# A minibinder against a YceI-like protein from a Gemmatimonadota bacterium

The surface covered by the binder combined a patch of β-sheet, rich in aromatic and other nonpolar side chains, with neighbouring loops that offered prolines, alanines and exposed backbone. It belonged to a lipid/polyisoprenoid-binding YceI-like domain-containing protein from a Gemmatimonadota bacterium. The binder was a 71-residue miniprotein built of strands and helices.

Target sequence: MSQLTVLRTPLLAALAGLLLPGVATRSGNAPEPSRLVFRTEFAGVDKAGDCLWSGRVDGDGGAVVTLALRQVEDPAQAANPVWHVRAHWSLTAPRPGRSFSADLEGMVDWKAGVGRLSGVITSGWMRGGWVQQDARLVSGDVRGTLQITPALASR

Starting binder sequence: MDEDVRFLILKLGDGFYILKYYPNGTFATGYTDDPAKVERIKAKFPNVEVREVTEEEYVEIVKESFERATA

Folding the sequences together gives this model.
Amino acid sequence: MSQLTVLRTPLLAALAGLLLPGVATRSGNAPEPSRLVFRTEFAGVDKAGDCLWSGRVDGDGGAVVTLALRQVEDPAQAANPVWHVRAHWSLTAPRPGRSFSADLEGMVDWKAGVGRLSGVITSGWMRGGWVQQDARLVSGDVRGTLQITPALASR
Amino acid sequence: MDEDVRFLILKLGDGFYILKYYPNGTFATGYTDDPAKVERIKAKFPNVEVREVTEEEYVEIVKESFERATA
């Protein structure tokens, strides 16, 4: 009486149901690239010496953006106005599932008033996704866009 | 070149916040809690000011530095 046939028939129907969530939601739930437009103002410096900006995302007045940024070069050795920077981006959204943090690195040219940073979302919404920040620097404030590319879902 | 830059080193609490200003109005910034690094900067560069500041003064100086750099 080692008929596994009896057990497999009902379980196969249940395992065929394994595809129900994937089939029903695959196109509607696929992560898609996102673009955020942000405006931040200088908000001070922290105890580690990071420079801080705080502000908002256009079209989402409830979300709060914080950007903490440091120059990685030793000032005694830095030769020009272009900073190599590390930054921490944080977005706190009214909806808990839309909040996220990212670690960024890149270049800021204060004289030209532009910056380009990129990195990875380390926590929250879209964790593991790639981000690129393109910034304009205006009278000490930082404005621009954050382009978010989802991680490969099938990995 | 060393003569063309100005350091403003802000002593606040247990640490030193380093601002290095270039002739073109931009700057570099850093932090150290090591007084020996401050002395090395003073030994190498002729234009170094060390200033004890409050937190409010420090924040305002940094804000002004960014405003100047992007003007």
């Amino acid at each position: 009486m080692s008929q596994l046939t009896v057990l497999r028939t009902p379980l196969l129907a249940a395992l065929a149901g394994l595809l129900l969530p994937g089939v029903a939601t695959r196109s509607g739930n696929a992560p898609e690239p996102s673009r955020l437009v942000f405006r931040t103002e200088f908000a001070g410096v922290d105890k580690a010496g990071d420079c801080l900006w705080s502000g908002r995302v256009d079209g989402d007045g409830g979300a709060v953006v914080t950007l903490a940024l440091r120059q990685v070069e030793d000032p005694a050795q830095a030769a020009n106005p272009v900073w190599h920077v590390r930054a921490h981006w944080s977005l706190t959204a009214p909806r808990p599932g839309r909040s996220f943090s990212a670690d960024l690195e890149g270049m800021v040219d204060w004289k030209a008033g532009v910056g380009r940073l990129s990195g990875v979302i380390t926590s929250g919404w879209m964790r593991g996704g790639w981000v690129q920040q393109d910034a304009r620097l205006v009278s000490g404030d930082v404005r621009g866009t954050l382009q978010i590319t989802p991680a490969l879902a099938s990995r | 070149m060393d003569e063309d830059v100005r350091f403003l080193i802000l002593k606040l609490g247990d640490g030193f916040y380093i601002l290095k200003y270039y002739p073109n109005g931009t700057f570099a910034t850093g932090y150290t809690d090591d007084p020996a690094k401050v002395e090395r900067i003073k030994a190498k560069f002729p234009n170094v000011e060390v200033r004890e500041v409050t937190e409010e003064e420090y924040v305002e100086i940094v804000k002004e530095s960014f405003e100047r750099a992007t003007a």

Every structure and every verdict on binding here came from computation, and none from measurement.

In the starting model, the binder's third strand made backbone hydrogen bonds to target Q71 and W83. Its second strand met the target loop around P75, and its second helix lay across target F42, W53, W83 and W110. Each mutant was made from the current lead, the best design up to that point, and compared with it. The starting design was the first lead.

## F27L+F45N

The paired swaps F27L+F45N were expected to hurt binding severely. Binder F27, on the third strand, had rested against target W83 and formed a backbone hydrogen bond with it, while F45, in a binder loop, had only grazed target A76. The mutant could not be placed reliably on the target. Losing either aromatic ring might have been responsible.

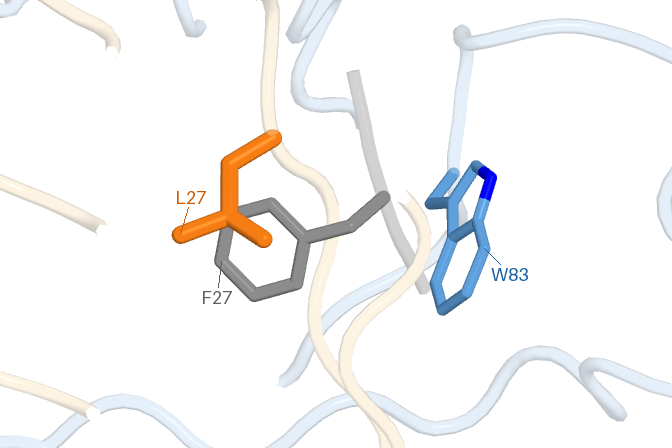
The F27L swap is shown beside target W83, with the old side chain in gray, the new one in orange and the target in blue. Only one of the repeated predictions is pictured each time, with dashes for its possible hydrogen bonds; only those that persist from model to model count as bonds in the text.

## F66Y+A69S

F66Y+A69S was also expected to hurt greatly. On the binder's second helix, F66 had nestled among target F42, C51, W53, W83 and W110, whereas A69 had just brushed target W110 and K111. No dependable complex emerged. A tyrosine hydroxyl could be costly to bury in such nonpolar surroundings, but its effect could not be separated from that of the serine.

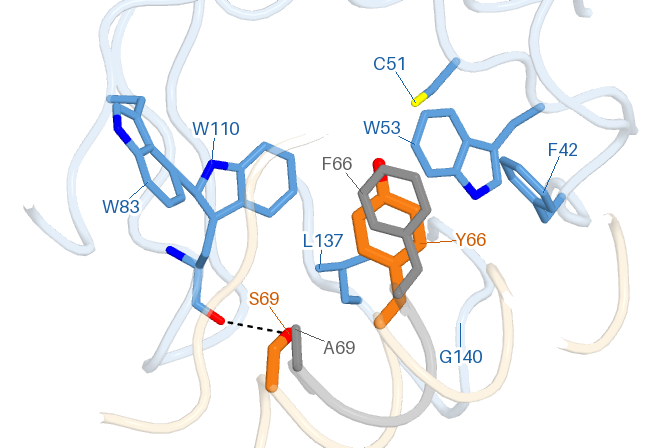
F66Y+A69S is shown with target F42, C51, W53, W83, W110, L137 and G140.

## K63V

On its own, K63V was expected to hurt badly. Binder K63, in the second helix, had leaned on target F42, and the valine mutant's placement was uncertain. Lysine can lay its long hydrocarbon stem against a ring. Valine has less reach and suits helices less well, and either property may have mattered.

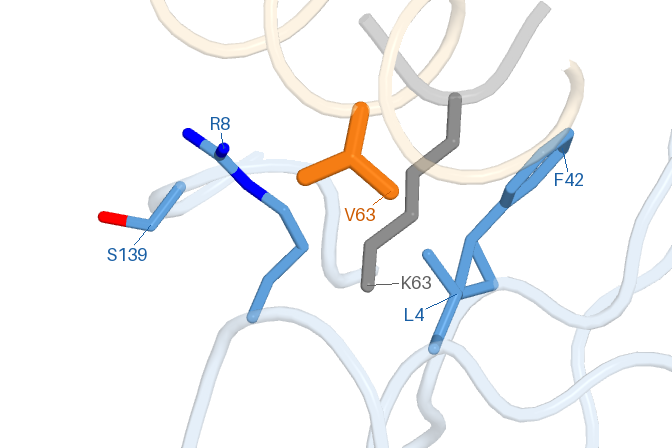
K63V is shown with target L4, R8, F42 and S139.

## T29F

The swap T29F was expected to hurt. Binder T29, on the third strand, had touched target W83 and hydrogen-bonded through its backbone to target Q71. With no trustworthy model of the mutant complex, the contacts did not explain why phenylalanine fared worse in this sequence.

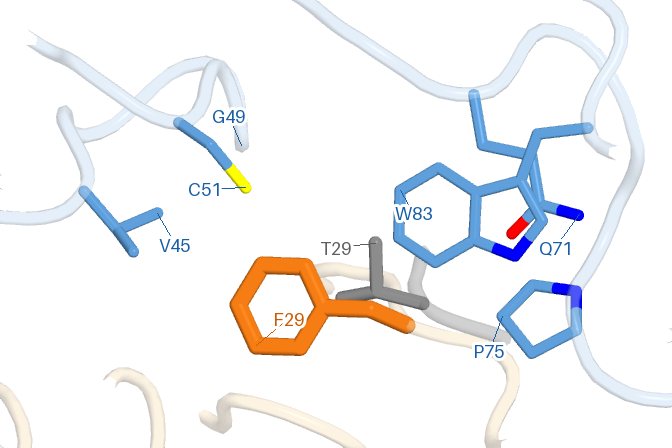
T29F is shown among target V45, G49, C51, Q71, P75 and W83.

## F7R

According to the prediction, F7R would hurt considerably. Binder F7, on the first strand, had made only glancing contact with target P75 and A76, yet the mutant lacked a credible bound arrangement. So light a contact hardly accounted for the loss. The ring may also have supported the binder's own fold, a role poorly suited to charged arginine.

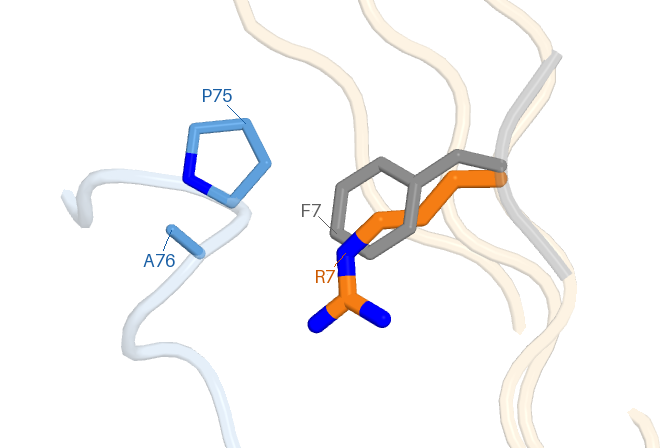
F7R is shown near target P75 and A76, with the mutant laid onto the earlier design's pose.

## F45T

F45T was expected to hurt by a wide margin. The binder's loop residue F45 had scarcely reached target A76, and the threonine mutant could not be positioned with confidence. Both mutants that removed this ring fared poorly, which suggested a structural role beyond its small share of the interface.

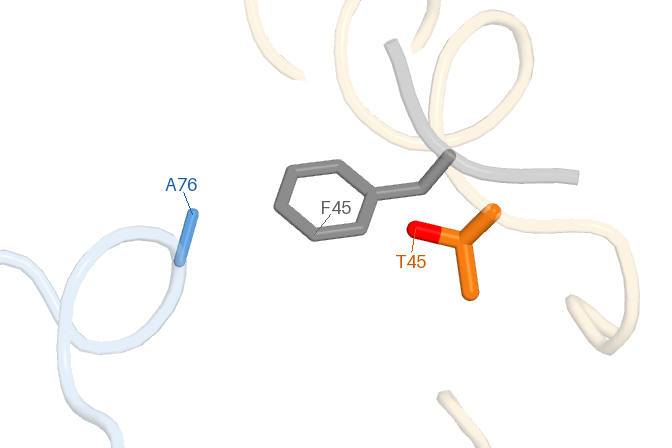
F45T is shown next to target A76.

## A69K

The prediction for A69K was that it would hurt severely. Binder A69, near the end of the second helix, had sat at the fringe of target W110 and K111. No reliable contacts could be assigned to the lysine. A long, positive side chain might have crowded this spot or been repelled by target K111.

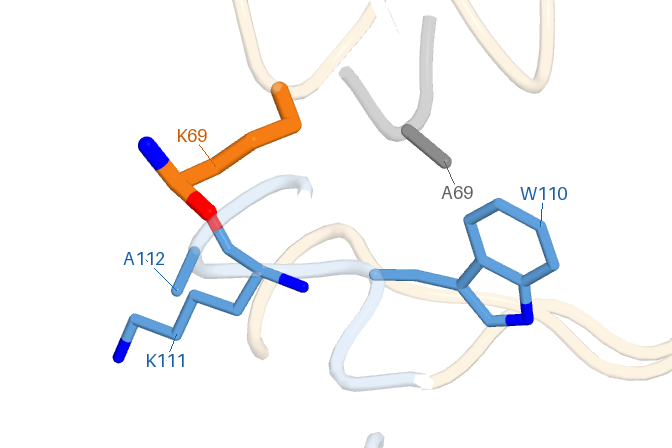
A69K is shown with target W110, K111 and A112.

## F7Y

F7Y was expected to hurt greatly, although it added only a hydroxyl. The faint contact of binder F7 with target P75 and A76 gave way to an uncertain complex. Taken with F7R, this suggested that the position needed a fully nonpolar side chain, since keeping an aromatic ring was not enough.

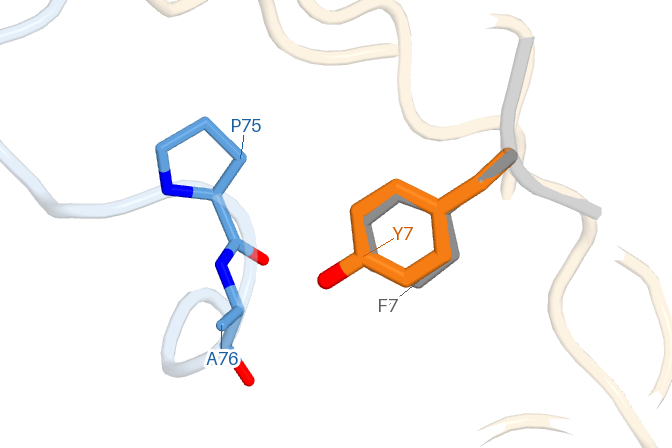
F7Y is shown near target P75 and A76, with the mutant superimposed on the earlier design's pose.

## T26F

Introducing T26F was expected to hurt badly. Binder T26, on the third strand, had fitted against target P81 and K111, and the mutant had no convincing placement. The space between those target loops may have been too tight for a phenyl ring.

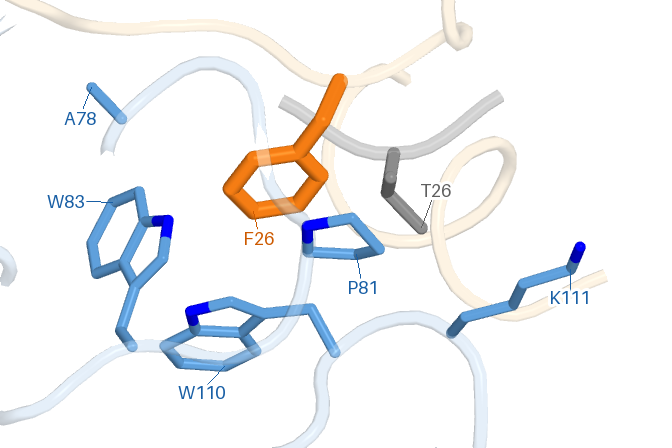
T26F is shown with target A78, P81, W83, W110 and K111.

## Y31G

Y31G was predicted to hurt. Binder Y31, farther along the third strand, had lightly touched target A48, and the glycine mutant's binding geometry was unresolved. Glycine removes the side chain and frees the backbone, so it may have loosened a strand that bonded directly to the target.

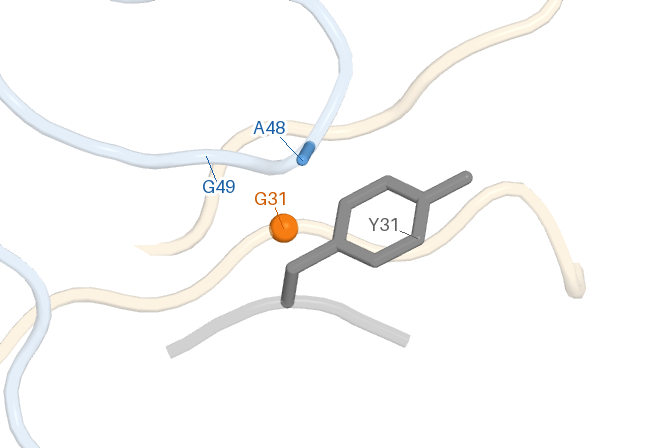
Y31G is shown beside target A48 and G49.

## K20Y+F27M

Together, K20Y+F27M were expected to hurt a great deal. Binder K20, on the second strand, had lain against target P75 and hydrogen-bonded to the backbone of target P75 and A78, while binder F27 had met target W83. The new complex was too uncertain to interpret. Tyrosine cannot reproduce lysine's ammonium group, and methionine lacks phenylalanine's flat face, so either swap could have contributed.

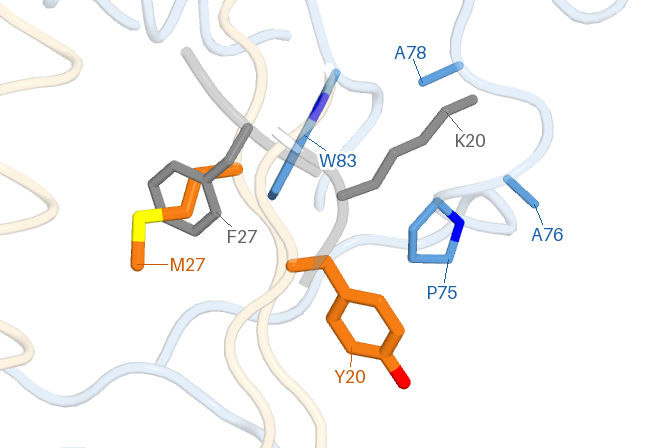
K20Y+F27M is shown with target P75, A76, A78 and W83.

## A28P+T70V

A28P+T70V was expected to hurt severely, leaving the starting design as the current lead. Binder A28, on the third strand, had contacted target P75. Binder T70, on the second helix, had touched target W110 and L137 and hydrogen-bonded to the backbone of target S139 and G140. The mutant yielded no dependable arrangement. Proline tends to disrupt strands and valine lacks threonine's hydroxyl, but neither swap was tested alone.

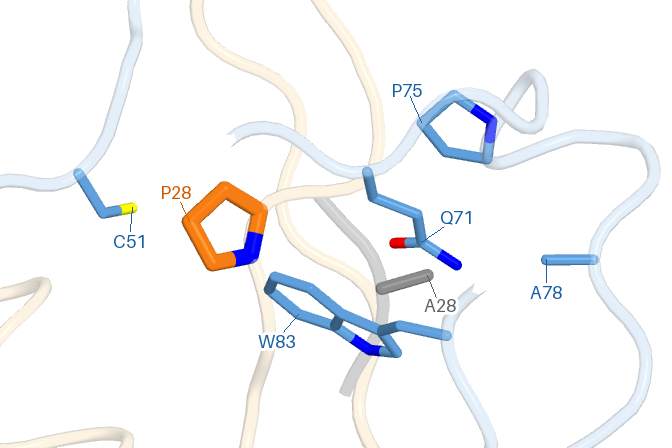
A28P is shown with target C51, Q71, P75, A78 and W83, with the mutant laid onto the earlier design's pose.

## Y31R

Y31R was expected to help, and this mutant became the current lead. Where the binder's tyrosine had only skimmed target A48, arginine settled against it. Elsewhere, binder Y22 gained contact with target N80. Arginine's flexible stem may have followed the target loop more closely than a rigid ring, while supplying a surface that glycine had lacked.

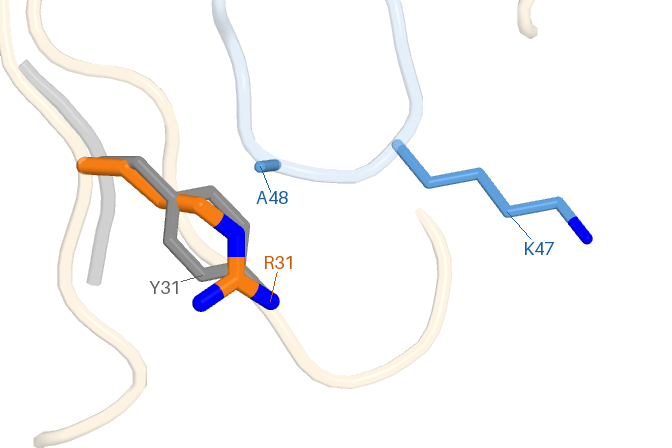
Y31R is shown beside target K47 and A48.

## F7R added to Y31R

Repeated in the current lead, F7R was again expected to hurt greatly. Binder F7 now rested against target A76, and replacing it left the complex poorly defined. The same result in two backgrounds strengthened the inference that this position did not tolerate arginine.

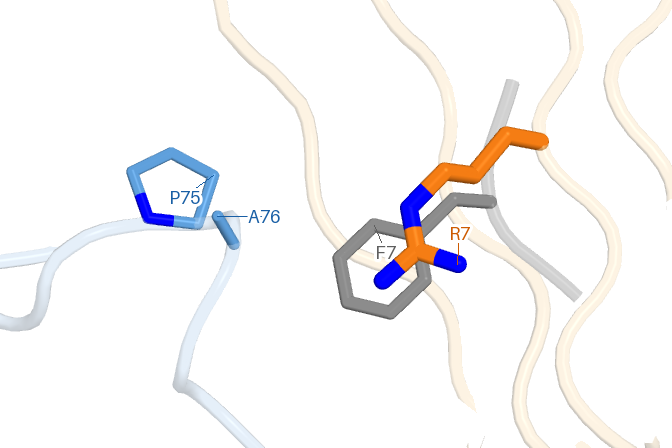
F7R is shown with target P75 and A76.

## Y22M

The swap Y22M was predicted to hurt badly. Binder Y22, on the second strand, had hydrogen-bonded to the backbone of target A78 and lain along target A79 and N80. Methionine's contacts could not be established. It offers neither a ring nor a hydroxyl, a combination that probably suited this loop's exposed peptide groups.

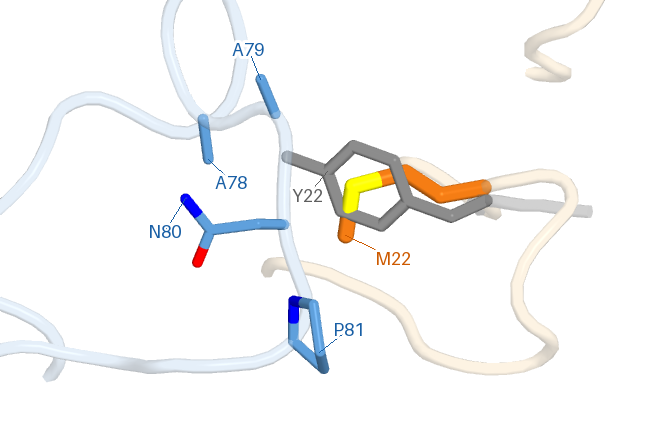
Y22M is shown with target A78, A79, N80 and P81.

## T29F added to Y31R

This time T29F was expected to help, and it joined Y31R in the current lead. Binder F29 kept threonine's backbone hydrogen bond to target Q71 and its contact with target W83, and also reached target V45, G49 and C51. Binder Y17 lost its contact with target G49, while binder Y22 gained one with target P81.

The ring appeared to fill a nonpolar hollow that threonine had left partly empty. Yet the same swap had been predicted to hurt the starting design, which differed only at position 31. Its benefit therefore seemed to depend on binder R31, perhaps because arginine steadied the adjoining target loop, though the contacts did not establish a mechanism.

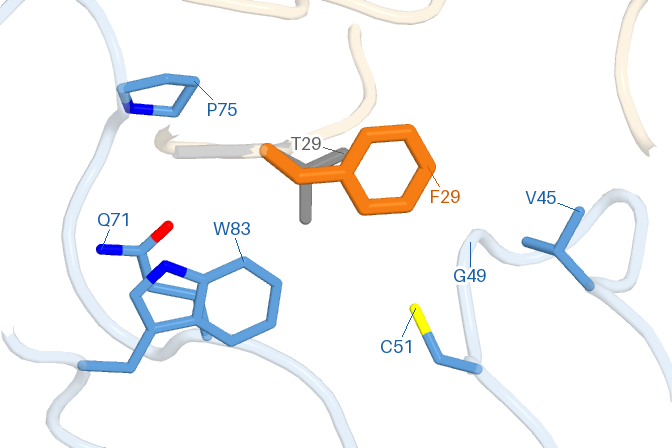
T29F is shown with target V45, G49, C51, Q71, P75 and W83.

## D4N

D4N was expected to make little difference and was not carried forward. Neither aspartate nor asparagine in this binder loop made a lasting contact with the target, which probably explained the indifference to charge. Binder Y22 lost its contact with target P81 at no evident cost.

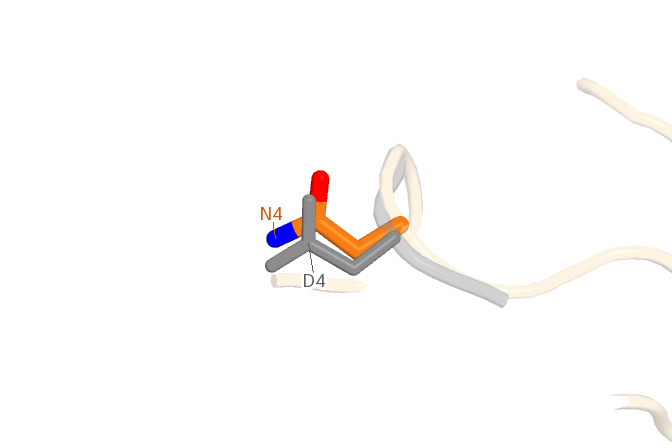
D4N is shown with no target residue close enough to be drawn.

## T26S+A28D

The pair T26S+A28D was expected to help, and both swaps entered the current lead. Binder S26 still touched target P81 but gave up threonine's contacts with target W110 and K111. Binder D28 retained alanine's contact with target P75 and also met target Q71, forming a hydrogen bond. Elsewhere, binder K20 regained close contact with target P75, and binder Y22 lost its hydrogen bond to the backbone of target A78.

Aspartate is a natural acceptor for a glutamine amide, and serine may have eased a tight spot, consistent with the poor result for T26F. Because the swaps came together, neither could be given the credit.

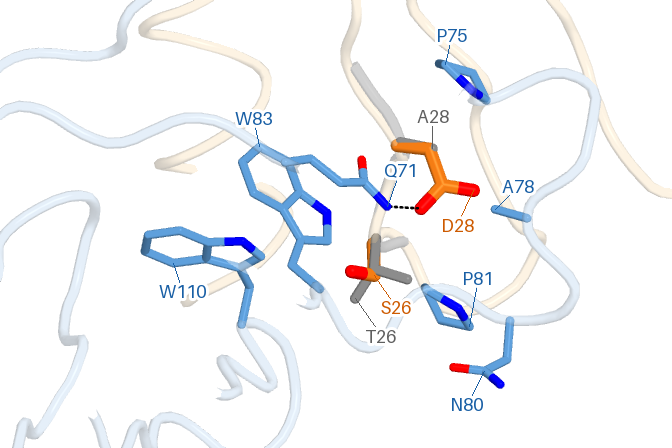
T26S+A28D is shown with target Q71, P75, A78, N80, P81, W83 and W110.

## I18T

I18T was expected neither to help nor to hurt appreciably, so the current lead kept isoleucine. Both side chains at this position on the binder's second strand touched target P75. Threonine shares isoleucine's β-branched shape, which may have been enough to preserve the fit.

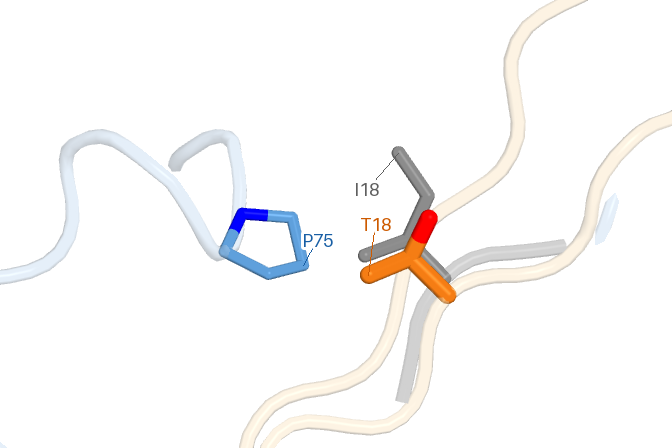
I18T is shown against target P75.

## The final design: T26S+A28D+F29 and R31 swaps combined

The best design carried T26S+A28D+T29F+Y31R, all on the binder's third strand. It was predicted to bind far better than the starting design, and its interface was modelled with confidence.

Final binder sequence: MDEDVRFLILKLGDGFYILKYYPNGSFDFGRTDDPAKVERIKAKFPNVEVREVTEEEYVEIVKESFERATA

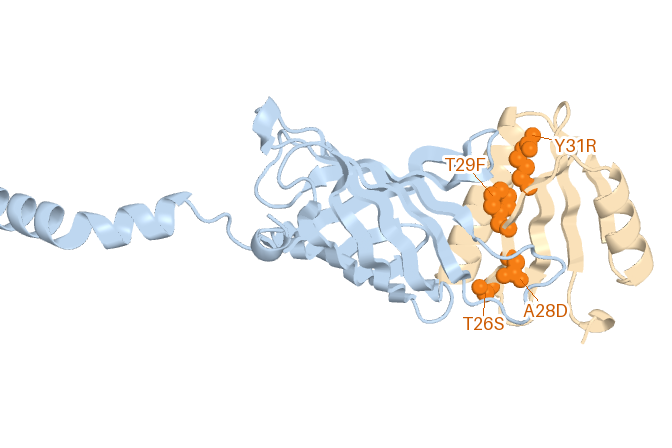
The whole final complex is shown with the target in pale blue, the binder in pale orange and the side chains that differ from the start as orange spheres.

## What the predictions favored against this target

The predictions favored a binder strand whose backbone bonded to target Q71 and W83, with side chains matched to the surroundings. Binder F27 and F29 supplied rings against target W83, and F29 extended to target V45 and C51. That second ring was favored only alongside binder R31, which in the final model lay against target A48 and hydrogen-bonded to the backbone of target K47. A small serine at binder position 26 and a hydrogen-bonding aspartate at 28 were favored as a pair.

Along the target loop from D74 to P81, the best model combined nonpolar contact from binder F7 and I18 with hydrogen bonds from binder K20 and Y22 to the target backbone. Binder K37 formed a salt bridge with target D74, though its importance went untested. On the binder's second helix, F66 occupied the target's aromatic cluster, the long K63 side chain covered target F42, and T70 bonded to the backbone of target S139 and G140.

The predictions disfavored polar replacements for binder F7 and F45, despite their modest contacts, as well as a bulky ring at 26, glycine at 31, methionine at 22, valine at 63 and lysine at 69. Swaps at binder positions 20, 27, 66 and 70, and proline at 28, were tested only in pairs, so the case against each was less certain.